# Shaping a minibinder against an N-acetyltransferase domain

The target is an N-acetyltransferase domain-containing protein from Bacilli.

Target sequence: MLNFLYEGCIVGTIEYGPASDLINSCTHGKYKNLYEIGTVFVRPDYQGQGIGNLLLNAMIQELQCKGIKEFCMDSGYSNAQKIWRKRFGEPEYFLENYWAEGQHHLIWKIKI

Starting binder sequence: NLTFDNLSESVAAARARRRSNAVKKSYLARKIRRLQTILRQWLPQKDKDDPQELEFVRQIEDDIAEYQRKYDALQ

Folding the sequences together gives this model.
Amino acid sequence: MLNFLYEGCIVGTIEYGPASDLINSCTHGKYKNLYEIGTVFVRPDYQGQGIGNLLLNAMIQELQCKGIKEFCMDSGYSNAQKIWRKRFGEPEYFLENYWAEGQHHLIWKIKI
Amino acid sequence: NLTFDNLSESVAAARARRRSNAVKKSYLARKIRRLQTILRQWLPQKDKDDPQELEFVRQIEDDIAEYQRKYDALQ
């Protein structure tokens, strides 16, 4: 877990771990040996300043130092999906209407 | 008309739906726990009467409530 501090207070956080049960279920076990970077959280009043990208870049560097060559990430939230498409391109898995009509779930595998 | 093969497919489909709902519930519960942890860790650091802090708490509590509604809607 990595935290971003501003004036001594945590304003953002990121974590990683084994690929979730949801990812393993949706990918039929194809991602079972991948690490997942979990949801990047930044306080709403500190969003839009690049903190999320800083956290993600720092986490990717940590994974690279461990010799990890790829990871997975997922999102069911449309705003986050737009951001990740812009940064990482199209997801490998597009789960149409997974949560509700028009609410999809996207899963990426990312080389680093 | 239920046959042995037709009944077997129905049971398999029902089992698959229950597994799918279980992983969805697990995902939503993890999201809720993470937001609750964020509130606990960050609230002691700030003045609770600050309007900016009150709005932060409200936004997080709204997100928790939405995840809880999705969780409760799953069978």

Nothing here is measured: all structures and outcomes are computed predictions.

## The binder's two helices

Round 1. Would V23Y+R34N+I60V+K70Y in the binder help or hurt the interaction with the target?

Result: Hurt, the prediction says. Binder Arg34, on the first helix, forms a salt bridge with target Glu15, which the short, neutral Asn cannot keep. On the second helix, Val60 hardly reaches target Phe41, and Tyr70 gives up a hydrogen bond to target Gln103. Tyr23 finds no new partners. The starting binder remains the best design so far.

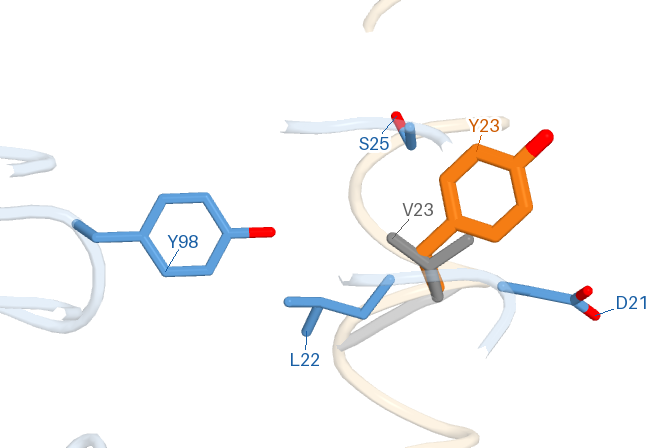
V23Y beside target Asp21, Leu22 and Ser25, with the old side chain gray, the new one orange and target residues blue. The close-ups each come from a single predicted structure, whose polar contacts are dashed; the text follows the consensus of the predictions, so the two can differ.

Round 2. Good or bad for predicted binding: R34K+W42I+D63R+E66F?

Result: Good, and all four substitutions are carried forward. Binder Asp63 and Glu66 have no steady contacts, whereas Arg63 lies against target Phe41 and Tyr77, and Phe66 against Tyr77. Covering these rings plausibly helps, though no substitution is tested alone. Binder Lys34 keeps the Glu15 salt bridge, Ile42 retains only Ile10 from tryptophan's broad footprint, and Tyr27 gains a hydrogen bond to target Asp74.

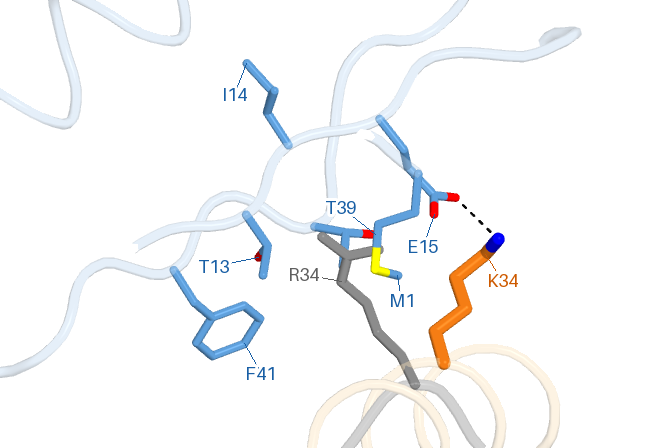
R34K near target Thr13, Glu15 and Thr39.

Round 3. What does Y27F+Q41Y+D50Y+E53D do to complex formation?

Result: It is predicted to be strongly disfavoured, so the design is dropped. Without its hydroxyl, binder Phe27 still sits against target Leu22, Trp99 and His105 but loses Asp74. Binder Tyr41 forfeits a hydrogen bond to target Asn3, and the shorter Asp53 loses the salt bridge to target Arg43. These polar losses may add up.

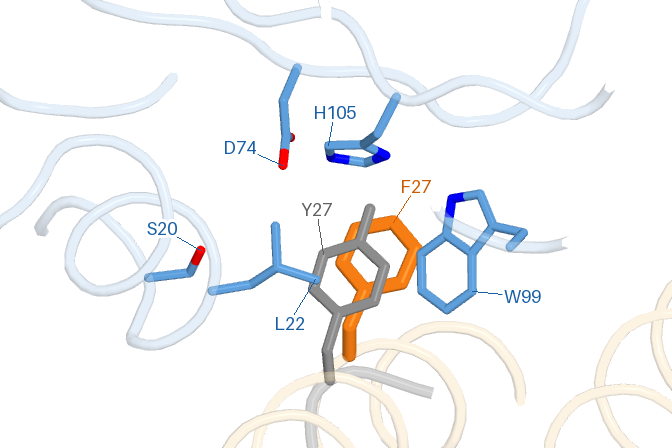
Y27F among target Leu22, Asp74, Trp99 and His105.

## Around target Phe41 and Arg43

Round 4. With I38N+F56W+I60W+R63V, is binding tightened or loosened?

Result: Greatly loosened in the model, and none is kept. Binder Ile38 spans target Met1, Thr13 and Phe41, but polar Asn reaches only Met1. Binder Val63 loses target Tyr77. Trp56 touches more of the target than Phe does and Trp60 keeps Phe41, yet the extra bulk does not rescue the design.

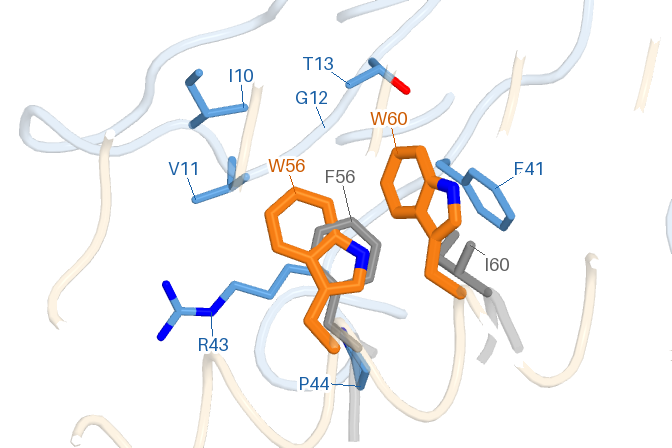
F56W+I60W near target Val11, Phe41, Arg43 and Pro44.

Round 5. How does K24R+E53G+F56L+Q59E look for binding?

Result: Very poor; predicted binding deteriorates sharply, and the set is discarded. Binder Phe56 covers target Val11, Arg43 and Pro44, while Leu keeps only Arg43. Binder Glu59 lacks the amide donor for a hydrogen bond to the target's Val42 backbone. Gly53 loses its salt bridge and may destabilize the helix, although binder Asp50 now pairs with Arg43. Arg24 preserves lysine's contacts.

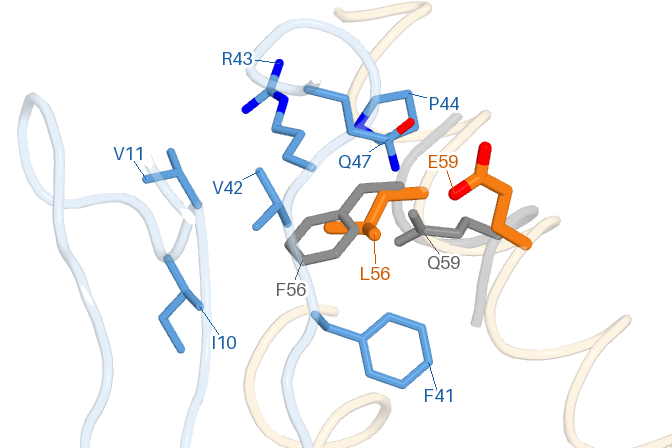
F56L+Q59E beside target Val11, Val42, Arg43 and Pro44.

Round 6. Does L28P+Q45R+Q52M+K70L push affinity up or down?

Result: Neither direction, by the prediction, so the best design so far stands. Binder Arg45 loses glutamine's hydrogen bond to the target's Ile10 backbone, and Leu70 loses the one to target Gln103. Binder Pro28 and Leu70 still meet target Trp99, and Met52 meets Asp45. The lost bonds seem dispensable, or their loss is offset.

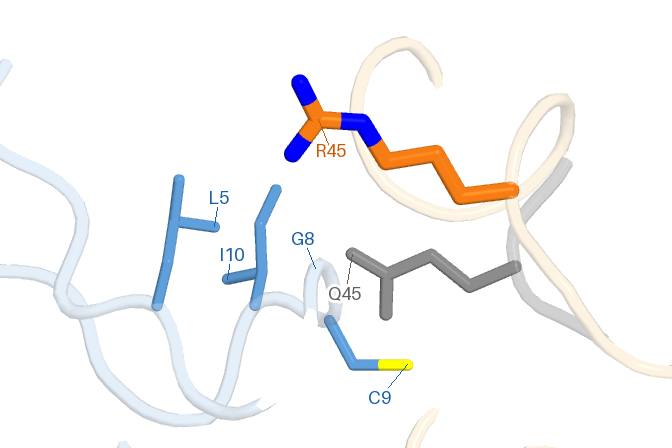
Q45R near target Leu5, Gly8, Cys9 and Ile10.

Round 7. Would E53G+F56H+R63I+F66Y help or hurt?

Result: It is predicted to hurt badly and is rejected. The binder shifts on the target. Its Gly53 and Ile63 have no steady partners, His56 touches target Asp45 in place of Val11, Arg43 and Pro44, and Tyr66 trades target Tyr77 for a hydrogen bond to Gln103. Together, these contacts probably help position the second helix.

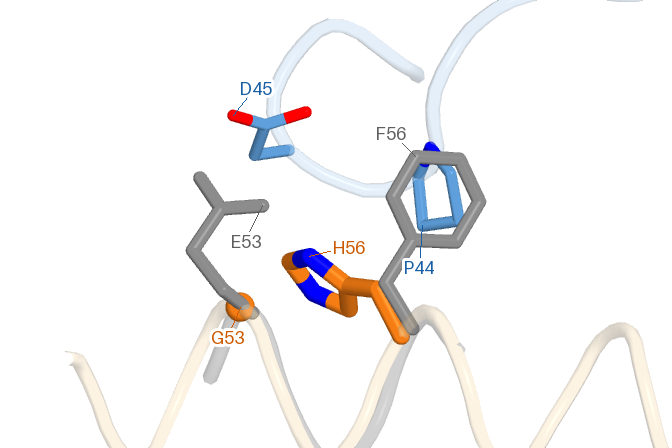
F56H+E53G near target Pro44 and Asp45, with the old binder laid onto the new pose.

## Along the target's face, from Leu22 to Pro44

Round 8. Good or bad for binding: V23A+L35K+E53P+K70P?

Result: Bad, as modelled, and nothing is retained. Binder Ala23 only grazes target Leu22, and Lys35 brings a charge beside the nonpolar target Phe41. Binder Pro53 loses the Arg43 salt bridge, and Pro70 loses target Trp99 and Gln103. Two prolines may also strain the second helix.

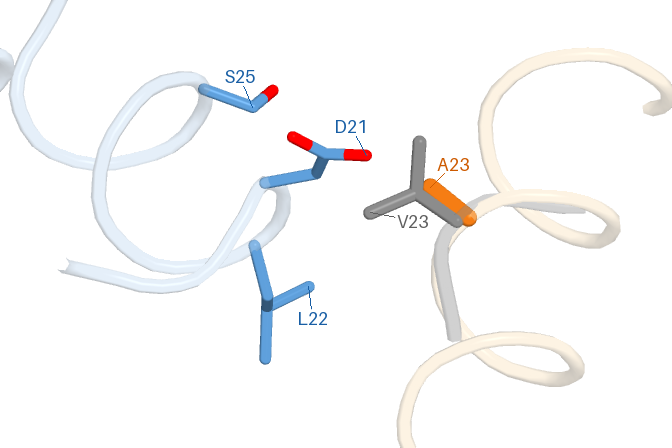
V23A beside target Asp21, Leu22 and Ser25.

Round 9. Predict the outcome of K24F+K34W+Q52R+F56A on complex formation.

Result: It is predicted to be heavily disfavoured, and the design is set aside. The binder cannot be placed reliably, so its new contacts are unknown. The substitutions remove the Lys34 charge that pairs with target Glu15, the Phe56 ring, and Lys24, which hydrogen-bonds to the target's Tyr98 backbone. Any of these could matter.

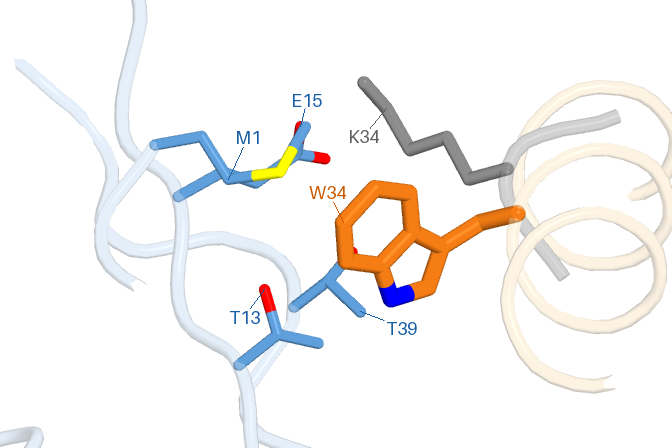
K34W with target Met1, Thr13, Glu15 and Thr39.

Round 10. With A22R+V23I+E55L+K70L, is binding tightened or loosened?

Result: Tightened, by the look of the model, and this becomes the best design so far. The contacts explain little. Binder Arg22 has no steady partner, Ile23 keeps target Leu22, Leu55 draws back from target Pro44, and Leu70 keeps target Trp99 but not the Gln103 hydrogen bond. Binder Phe66 adds target Gly76. K70L also appears in the neutral round 6, so it cannot simply take the credit.

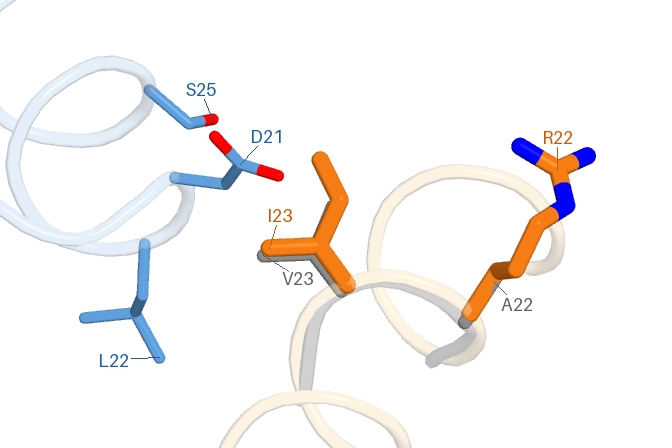
V23I+A22R near target Asp21, Leu22 and Ser25.

Round 11. How does I23V+L35A+D50R+Q59I look for binding?

Result: Unremarkable, with predicted binding about unchanged, so it is not adopted. Binder Val23 and Ala35 still reach target Leu22 and Phe41. Ile59 loses the hydrogen bond to the target's Val42 backbone, while Arg50, in the binder's loop, gains a salt bridge to target Glu7. Gain and loss may cancel.

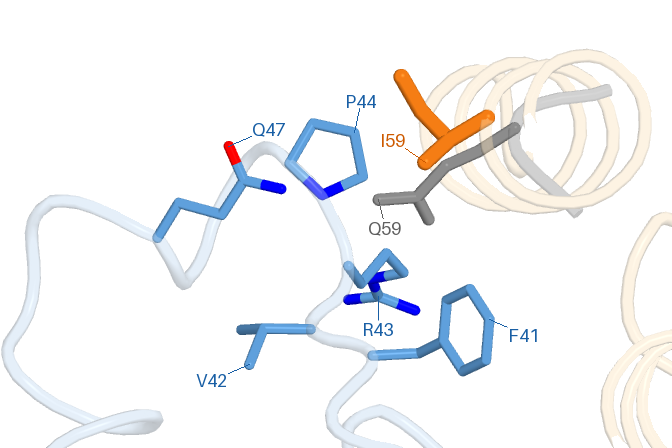
Q59I beside target Val42, Arg43 and Pro44.

## The target's strands and neighbouring loops

Round 12. Would you expect L28I+L35F+I42T+D50N to move affinity up or down?

Result: Far down, the prediction says, and the set is dropped. Binder Thr42, smaller and more polar than Ile, scarcely meets target Ile10. Binder Phe35 hardly engages target Phe41 despite its size, though Ile28 keeps target Trp99. Binder Tyr27 also loses Asp74, suggesting that the disturbance spreads along the first helix.

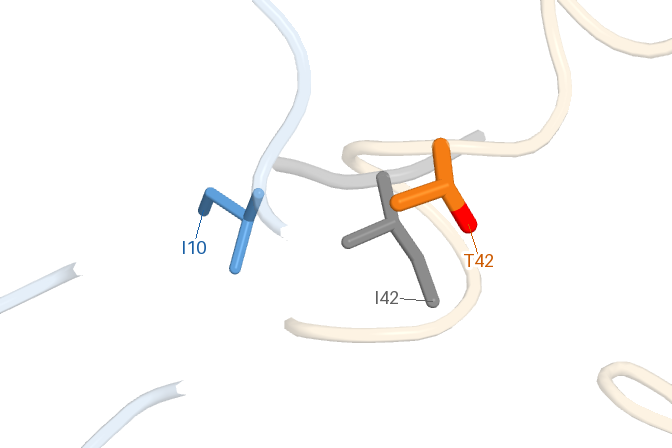
I42T beside target Ile10.

Round 13. Would L28A+I38Q+E53L+F66I help or hurt?

Result: Hurt, as computed, so none is kept. Binder Gln38 hydrogen-bonds to target Thr13 and the Thr39 backbone but leaves Phe41. Binder Ala28 loses target Trp99, Ile66 loses Gly76, Tyr77 and Gln103, and Leu53 cannot form a salt bridge. The new polar bonds apparently fail to repay these losses.

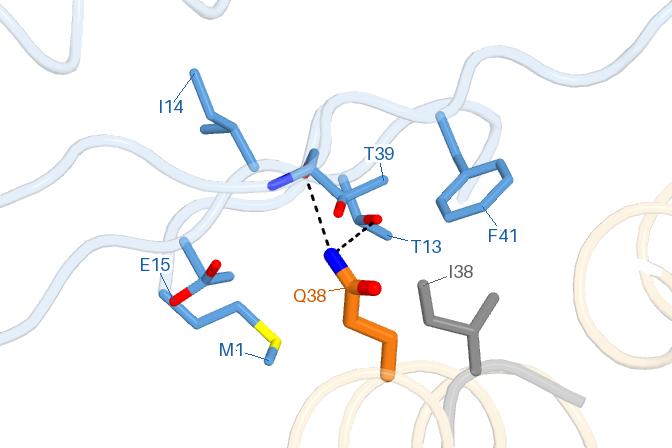
I38Q among target Met1, Thr13, Thr39 and Phe41.

Round 14. Good or bad for binding: I38V+I42M+L55F+R63F?

Result: Bad in the prediction, and the design is discarded. Flexible binder Met42 spreads across target Ile10, Val11, Gly12, Phe41 and Arg43. However, the shorter Val38 loses target Met1 and Thr13, Phe63 keeps Tyr77 but loses Phe41, and Phe55 only brushes Pro44. Broader contact at one position seems not to offset gaps elsewhere.

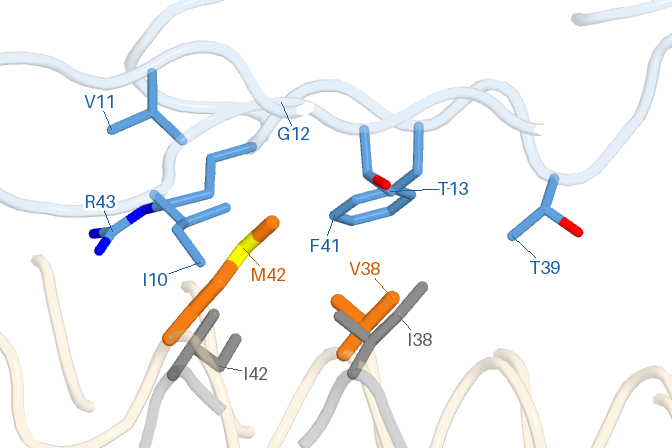
I42M+I38V near target Ile10, Val11, Thr13 and Phe41.

Round 15. How does complex formation respond to A13E+L28F+E53G+Q59E?

Result: It is predicted to be disfavoured, so the best design so far stays. As in round 5, binder Gly53 and Glu59 lose their bonds to target Arg43 and the Val42 backbone. Binder Phe56 also slips off target Pro44, which may contribute. Binder Phe28 keeps target Trp99, and Glu13 makes no steady contact.

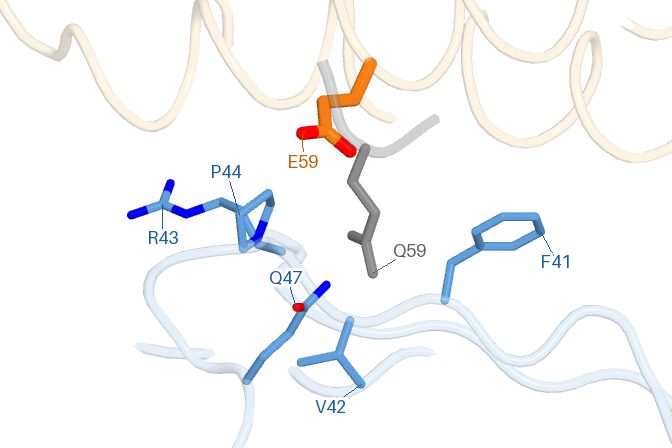
Q59E near target Val42, Arg43 and Pro44.

## Target Glu15 and the rest of the binding face

Round 16. With K34R+I42V+F56A+F66H, is binding tightened or loosened?

Result: Loosened, by the prediction, and the set is rejected. The binder shifts, and its Arg34 hydrogen-bonds to target Thr13 instead of pairing with Glu15. Arginine forms that pair in the starting binder, so the shift may be responsible. Binder Ala56 retains only target Pro44, His66 leaves Tyr77, and Val42 keeps Ile10.

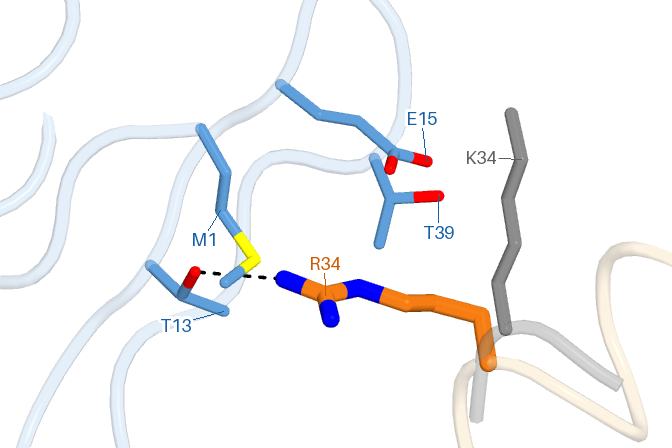
K34R near target Thr13, Glu15 and Thr39.

Round 17. How does L35A+Q52F+E53A+I60V look for binding?

Result: Predicted binding is about the same, so nothing is carried forward. Binder Ala53 loses the salt bridge to target Arg43, suggesting that this pair is not essential. Binder Ala35 recedes from target Phe41, but Val60 stays on it and Phe56 gains it, perhaps compensating. Binder Phe52 keeps target Asp45.

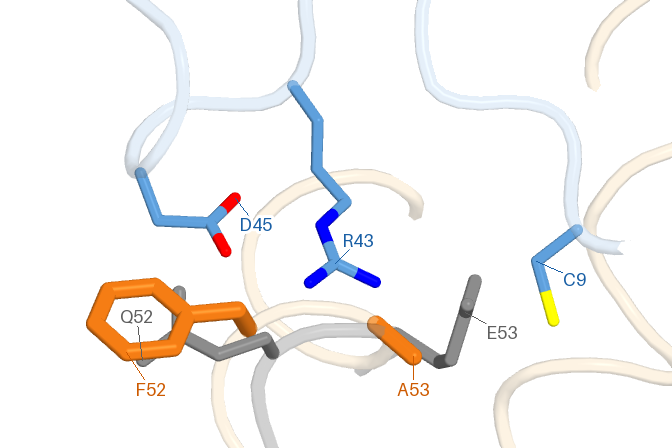
Q52F+E53A beside target Arg43 and Asp45.

Round 18. Does K34M+D50L+L55A+I60T push affinity up or down?

Result: Down, as modelled, and it is not adopted. Binder Met34 has roughly lysine's length without its charge, and leaves target Glu15 for Thr39. Polar Thr60 loses target Phe41, while Leu50 and Ala55 give up only marginal contacts. The first two losses seem the likelier causes.

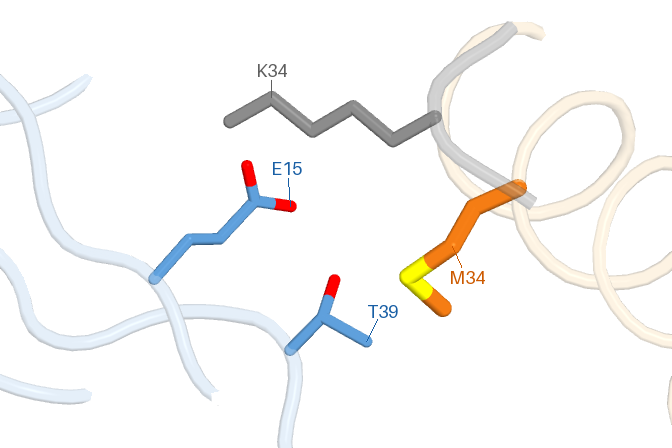
K34M with target Glu15 and Thr39.

Round 19. Would K34Y+E53K+R63K+F66L help or hurt?

Result: It is expected to hurt greatly and is dropped. Binder Tyr34 hydrogen-bonds to target Thr13 but cannot form a salt bridge with Glu15. Binder Lys53 puts a like charge near target Arg43, and neither Lys63 nor Leu66 holds target Tyr77, perhaps because both lack a broad, flat group.

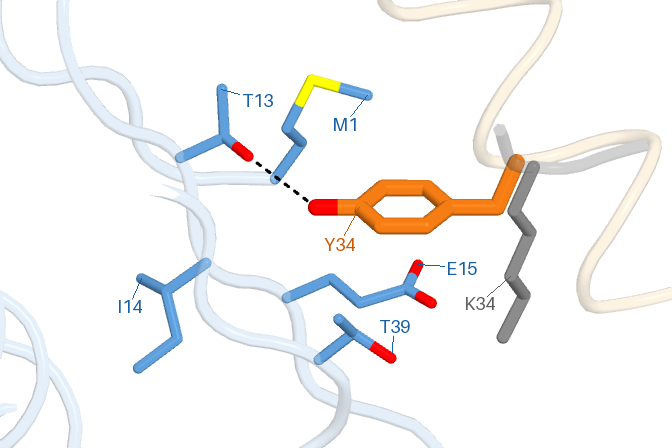
K34Y near target Met1, Thr13 and Glu15.

## What this target wants

The best design overall comes from round 10 and carries A22R+V23I+R34K+W42I+E55L+D63R+E66F+K70L. Its interface is confidently modelled, and it is predicted to bind far better than the starting binder.

Final binder sequence: NLTFDNLSESVAAARARRRSNRIKKSYLARKIRKLQTILRQILPQKDKDDPQELLFVRQIEDRIAFYQRLYDALQ

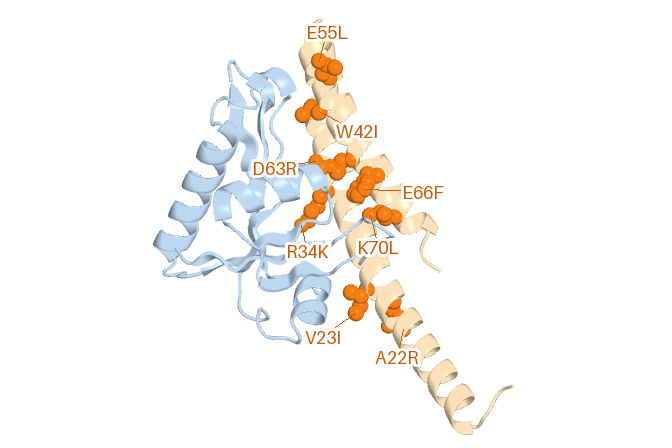
The whole final complex, with the target pale blue, the binder pale orange and side chains that differ from the start as orange spheres.

Because substitutions come in groups, each preference is an inference. On the binder's first helix, the predictions favor a positive side chain at 34 that reaches target Glu15, and Tyr27 for its ring against target Trp99 and its hydroxyl toward Asp74. They also favor nonpolar Ile38 across target Met1, Thr13 and Phe41, and Ile42 against Ile10.

On the second helix, they favor Phe56 over target Val11, Arg43 and Pro44, an aliphatic residue at 60 against target Phe41, and Arg63 with Phe66 around target Tyr77. Every design that replaces these residues at 56, 63 or 66 is predicted to bind less well.

Binder positions 45 and 52 appear more tolerant, and alanine can be accommodated at 35 or 53. The predictions argue against neutral residues at 34, polar ones at 38, 42 or 60, glycine at 53, and trading cover of the target's aromatic rings for extra hydrogen bonds.